# A nanobody against a Flavobacterium zinc ribbon protein

The surface this nanobody covers on its target, a putative zinc ribbon domain-containing protein from Flavobacterium, is part helix and part loop. It offers methionine, proline, leucine and alanine side chains, interspersed with polar and charged ones. All structures and changes in binding described here come from computation, not experiment.

Target sequence: MENKILCQSCGMPLDTEAVKGTEKNGLKNNEYCKYCYENGAFKDSNMNLDEMRNNVKNQMKKLELHENAIQKAVNILPMLKRWKS

Starting nanobody: QVQLVESGGGVVQPGRSLRLSCAASGFNDSILGSGWYRQAPGKQRELVASIMPFVDYIYYADSVKGRFTISRDNSKNTMYLQMNSLKPEDTAVYYCAKKFLHDYMEPMGVWGQGTQVTVSS

This is the structural model for those sequences.
């Protein structure tokens, strides 16, 4: 049984300690990745959900991942903690 | 750095099976997708099967559906391709690859050196 822990901002897997973001005191954050969250704050605090969708889509396209997988990754974003209303 | 080592290739008769293994080491980044590709002489490399567990997605090329199965064993950092009912058209060098974001959304792929599969009478 695999536990899938995802960044609650961009949906990237938090597979290792190295990809986790940090709190202001330097401790690792278990909810956000280092690309989204550092030193206790979002690095892209002005980004909206549609912009995050486009970023995820574009980066996965550059990796040449299958279109269906890209769509699934983009579709989980509205359900993440950062974007829930 | 991620290093990938394939094994399990060989020469087999049509209708037989082979299991390819892809052992991975050196992970420092999140892996978004893993897959098997193949390239026959004079042809472009094609995607055979891929697995993206974080979105519960597995892909197979139409030419291998029902015959090939991709799987992984996370405790051994190993991905497999079970190839059943092999045909001469499956003859190729098979490569494993992993796709990830290395640094601040910089996309990267890592490839193994390949293992030869030959299906011949």
């Amino acid at each position: 049984m695999e536990n899938k822990i995802l960044c609650q901002s961009c949906g990237m897997p938090l597979d290792t300690e190295a990809v986790k973001g940090t709190e202001k005191n330097g401790l690792k954050n278990n909810e956000y990745c280092k690309y989204c969250y550092e030193n206790g704050a979002f690095k892209d605090s002005n980004m909206n959900l549609d912009e995050m969708r486009n970023n995820v889509k574009n980066q996965m396209k550059k990796l040449e991942l299958h279109e269906n997988a890209i769509q699934k990754a983009v579709n989980i974003l509205p359900m993440l903690k950062r974007w829930k209303s | 750095q991620v290093q990938l080592v394939e094994s399990g290739g060989g020469v087999v008769q049509p209708g037989r099976s082979l299991r390819l293994s892809c052992a991975a080491s050196g992970f420092n980044d999140s892996i978004l997708g893993s897959g098997w590709y193949r390239q026959a002489p004079g042809k472009q490399r094609e995607l055979v099967a891929s697995i993206m567990p974080f979105v519960d997605y597995i892909y197979y090329a139409d030419s291998v559906k029902g015959r090939f199965t991709i799987s992984r064993d996370n405790s051994k950092n190993t991905m497999y391709l079970q190839m059943n009912s092999l045909k001469p058209e499956d003859t190729a060098v098979y490569y494993c690859a992993k796709k990830f974001l290395h640094d601040y959304m910089e996309p990267m792929g890592v490839w193994g050196q390949g293992t030869q599969v030959t299906v011949s009478s």

Numbering runs sequentially along each chain, without an antibody scheme. Target residues are always labelled as such, and all others belong to the nanobody. Each trial modifies the parent sequence, the best design up to that point, and is judged against it.

## The CDR2 and CDR3 loops

Trial 1 is F54->D in CDR2, where the phenylalanine rests against target L6, P13 and A73. Predicted affinity is lower, and the variant cannot be placed reliably on the target. A likely reason is that aspartate gives up the ring's hydrophobic contact and is costly to strip of water among nonpolar neighbours.

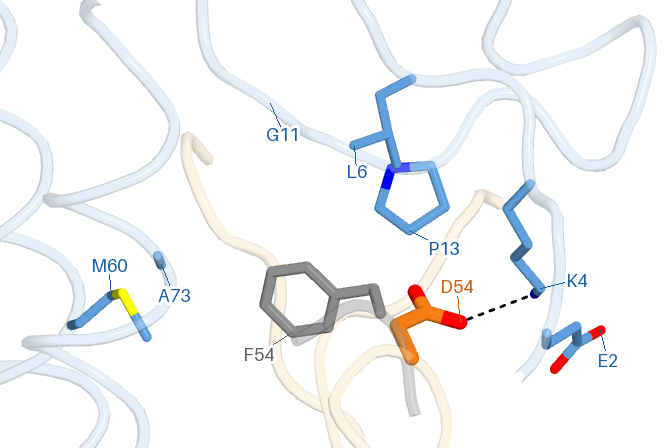
F54->D, with the old side chain in gray, the new one in orange, and target residues including L6, P13 and A73 in blue. Throughout, dashed lines are the polar contacts of just the one model drawn; the text follows the consensus of the predictions, so the two can differ.

Trial 2 makes F100->V + Y104->D in CDR3. F100 only grazes target L63, while Y104 lies against target Y35. Predicted binding is essentially unchanged, and the parent sequence stays. V100 still grazes target L63, D104 finds no stable partner, and framework N74 loses its hydrogen bond to target E2. Neither aromatic ring seems essential.

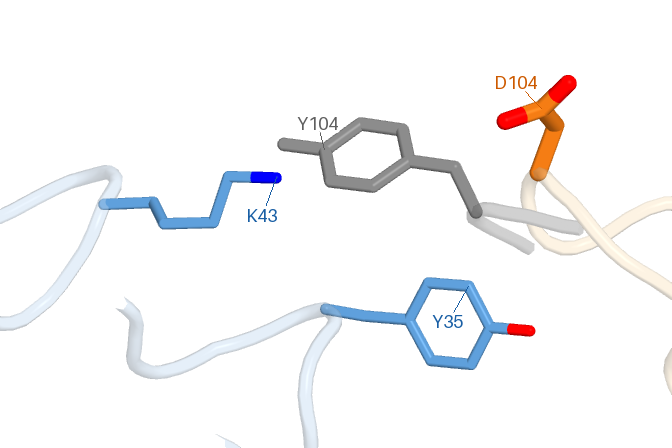
Y104->D with target Y35 and K43.

Trial 3, M108->I, alters a CDR3 residue in marginal contact with target L63. The variant is predicted to bind worse, and its position on the target is uncertain. The methionine's scant contact does not explain this result.

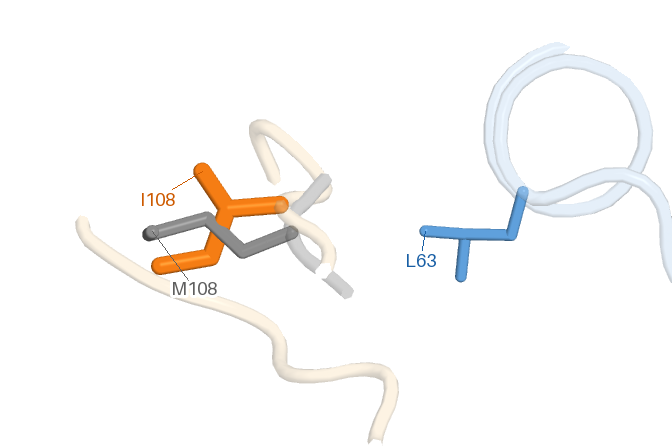
M108->I with target L63.

## CDR1 and the surface around target P13

Trial 4 combines I31->W + F54->E. I31 in CDR1 just brushes target P13, which F54 contacts along with target L6 and A73. Predicted binding is reduced, and no dependable arrangement of the complex emerges. An acid at position 54 may again be responsible, but the tryptophan's effect cannot be separated out.

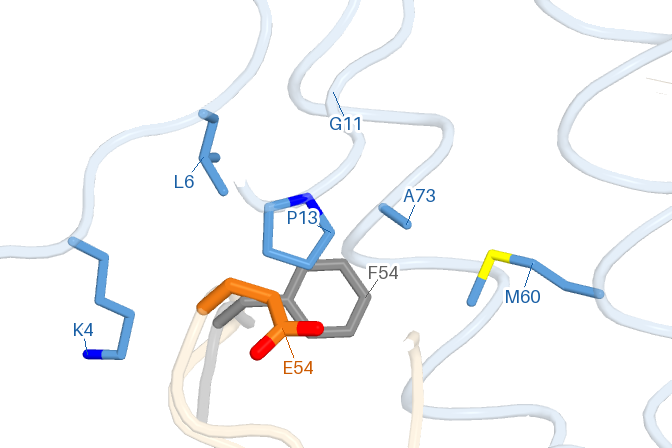
F54->E with target L6, P13, M60 and A73.

Trial 5, L32->D, replaces a CDR1 leucine nestled among target M12, P13, L63 and L65. The substitution is expected to reduce affinity, and it leaves the binding geometry unresolved. All four neighbours are nonpolar, so a carboxylate probably finds little to compensate for the water it would shed.

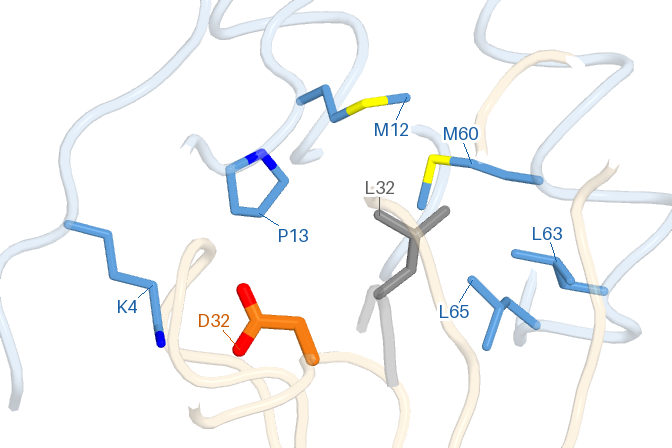
L32->D with target M12, P13, L63 and L65.

Trial 6, L32->E + D56->I, changes the same leucine together with a CDR2 aspartate that scarcely reaches target K72. Predicted affinity is lower, again without a trustworthy placement. Glutamate's extra methylene presumably leaves the problem of charge unsolved, although position 56 may contribute too.

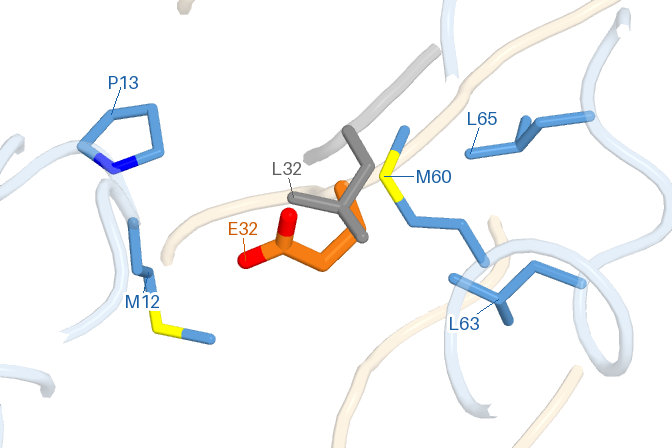
L32->E with target M12, P13, L63 and L65.

Trial 7, L32->F, offers an aromatic ring to the leucine's four nonpolar partners. This variant is predicted to bind worse, and its contacts cannot be assigned with confidence. Hydrophobicity alone appears insufficient here, with size and shape mattering as well.

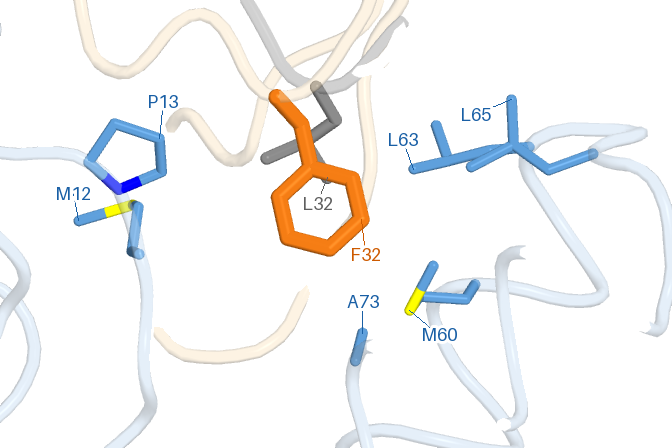
L32->F with target M12, P13, M60, L63 and L65.

## Around target L65

Trial 8 is M52->V in CDR2, where methionine leans on target L65 and A69. Predicted affinity is much higher, and the variant becomes the parent sequence. Valine keeps only the contact with target A69, while K99 in CDR3 gains a salt bridge to target E64. A shorter, less flexible side chain may let the surrounding loops settle more favourably, even though it touches less of the target itself.

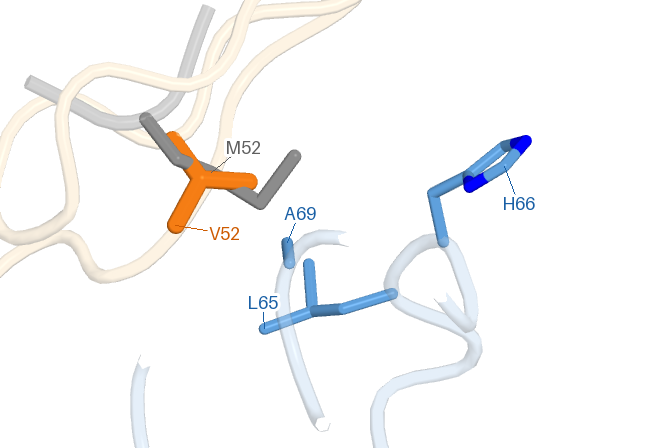
M52->V with target L65, H66 and A69.

Trial 9, G33->Y, adds a large side chain where a CDR1 glycine hardly meets target L65. Predicted binding is about the same, so the substitution is not kept. The tyrosine sits against target L65, D29 gains a hydrogen bond to target Y35, and S30 and L32 gain packing with target P13 and M12, respectively. Meanwhile, Y57 loses its hydrogen bonds to target H66 and N68 and its packing with target K72. The gains in CDR1 and losses in CDR2 plausibly cancel.

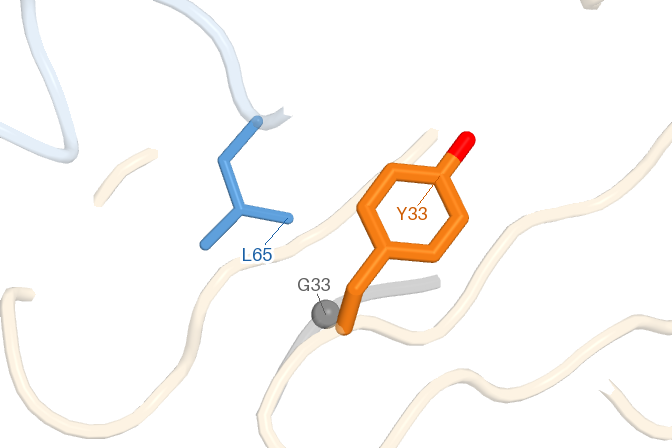
G33->Y with target L65.

## CDR3 along target Y35, Q59 and E64

Trial 10 makes M105->G + G109->K. M105 contacts target Y35, whereas G109 has no consistent partner. The modelled interface improves, and both substitutions enter the parent sequence. The G105 backbone hydrogen-bonds to target Q59, and K109 forms a salt bridge with target E64. K99 gives up its own bridge to that glutamate and moves its hydrogen bond from the backbone of target L63 to that of target E64. L101 gains packing with target Y35, and L32 with target M12. Glycine's flexibility and the new charge pairing could each help, but neither is tested alone.

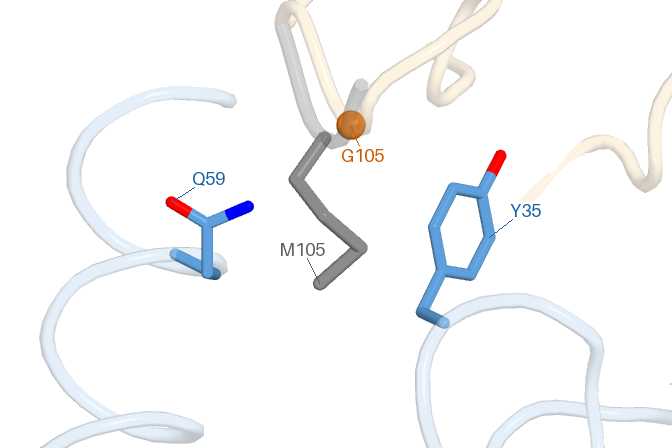
M105->G with target Y35 and Q59.

Trial 11, H102->G, removes the side chain from a residue whose backbone hydrogen-bonds to target Y35. The substitution is expected to enhance affinity and is carried forward. The backbone bond survives, and K99 regains its hydrogen bond to the backbone of target L63. This position seems to work through its main chain, and glycine may let the loop hold that bond with less strain.

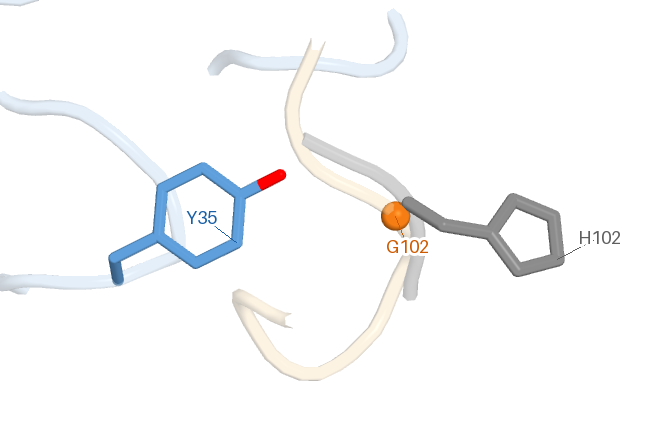
H102->G with target Y35.

Trial 12, G105->P, replaces the glycine whose backbone bonds to target Q59. The modelled interface deteriorates. Proline keeps that bond, and E106 gains a salt bridge to target K62, but L101 loses both its backbone hydrogen bond to target Y35 and its packing with target L63. Proline restricts backbone angles, which may pull the rest of CDR3 out of position.

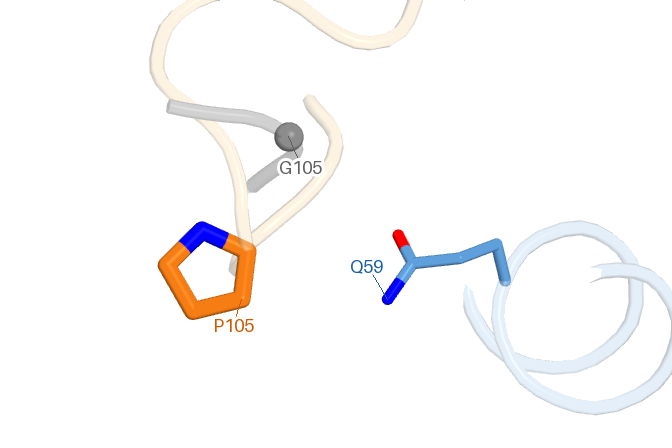
G105->P with target Q59, the old binder overlaid on the new pose.

## The rim and centre of the interface

Trial 13 is D56->Q in CDR2, where the aspartate now makes only glancing contact with target M1. Predicted binding is effectively unchanged, and the parent sequence is retained. Glutamine forms no lasting contact, suggesting that the charge at this position matters little.

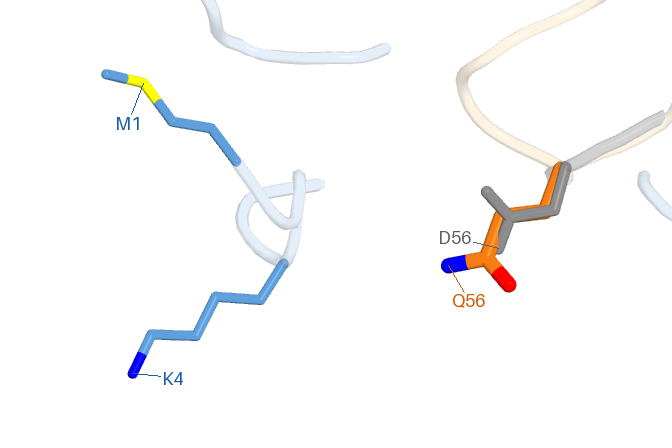
D56->Q with target M1 and K4.

Trial 14, P107->W, changes a CDR3 proline lying against target K62 and L63. Predicted affinity is far lower. Tryptophan reaches target M12, Q59, M60 and L63, but L32 loses its packing with target M12, and S30 loses its hydrogen bonds to target D15 and the target P13 backbone. The bulky ring probably competes with CDR1 for the same surface, and CDR3 may also miss proline's rigidity.

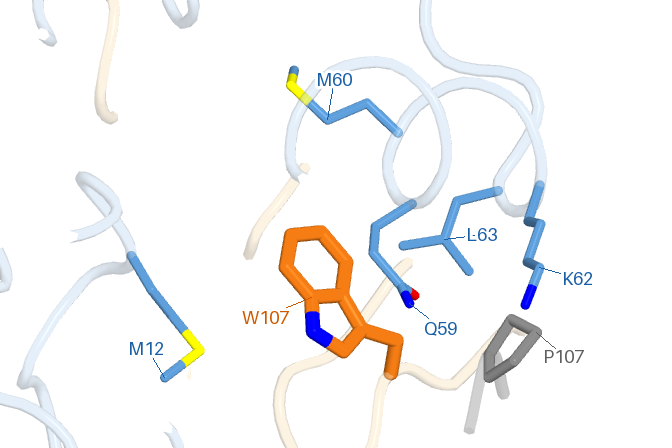
P107->W with target M12, Q59, M60, K62 and L63.

Trial 15, L32->Y, returns to the CDR1 leucine, which now touches target M12, P13 and L63. Predicted binding is reduced. Tyrosine keeps those partners and adds target M60 and L65, while L101 loses its packing with target M12 and its backbone bond to target Y35. As with phenylalanine, the ring seems too large for this spot, which it shares with CDR3.

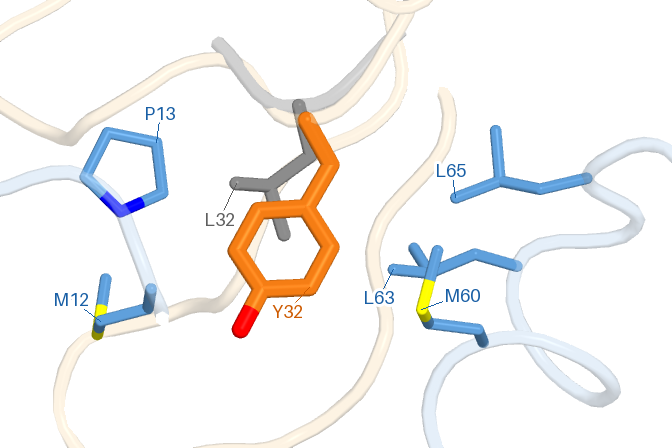
L32->Y with target M12, P13, M60, L63 and L65.

Trial 16 combines L32->I + Y57->I. The leucine contacts target M12, P13 and L63, while Y57 in CDR2 lies along target H66, N68, A69 and K72, hydrogen-bonding to the first two. The variant is predicted to bind worse. I32 keeps the leucine's partners, and V55 gains a backbone hydrogen bond to target K72, but I57 loses both hydrogen bonds and all contact with target H66. Losing the tyrosine looks the likelier cause, though the paired substitutions leave this open.

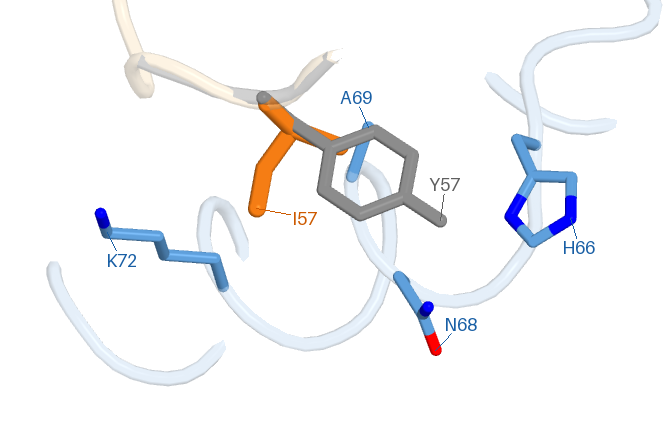
Y57->I with target H66, N68, A69 and K72.

## The whole interface

The best design is that of trial 11, carrying M52->V + H102->G + M105->G + G109->K. It is predicted to bind far better than the starting nanobody, and its interface is modelled with confidence.

Final nanobody: QVQLVESGGGVVQPGRSLRLSCAASGFNDSILGSGWYRQAPGKQRELVASIVPFVDYIYYADSVKGRFTISRDNSKNTMYLQMNSLKPEDTAVYYCAKKFLGDYGEPMKVWGQGTQVTVSS

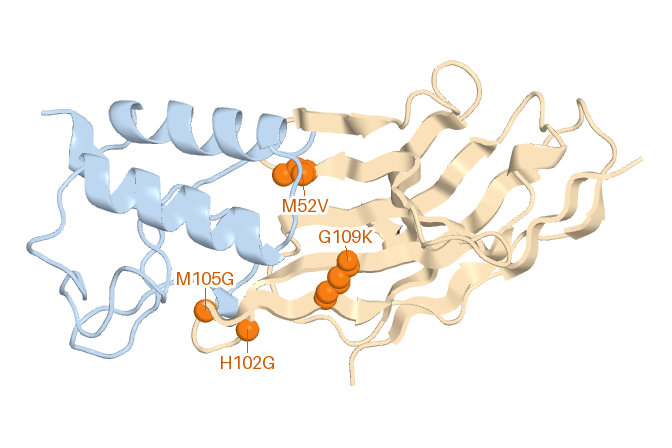
The whole final complex, with the target in pale blue, the binder in pale orange, and side chains that differ from the start as orange spheres.

The predictions favour a closely fitted hydrophobic centre. L32 and L101 share target M12 and L63, F54 covers target L6, P13, M60 and A73, and compact P107 meets target K62 and L63. Beside target A69, valine is strongly preferred to methionine at position 52.

Around that centre, the favoured design has polar partners: S30 for target D15 and the target P13 backbone, Y57 for target H66 and N68, and D103 for target K34. Lysines at 99 and 109 engage the backbone and side chain of target E64, respectively. Glycine suits positions 102 and 105, which bond through their backbones, while positions 33, 56, 100 and 104 appear more tolerant.

The predictions argue against acids at 32 and 54, aromatic rings at 32, proline at 105, isoleucine at 108 and especially tryptophan at 107. On this surface, a larger side chain can gain contacts of its own while costing a neighbouring loop its hold.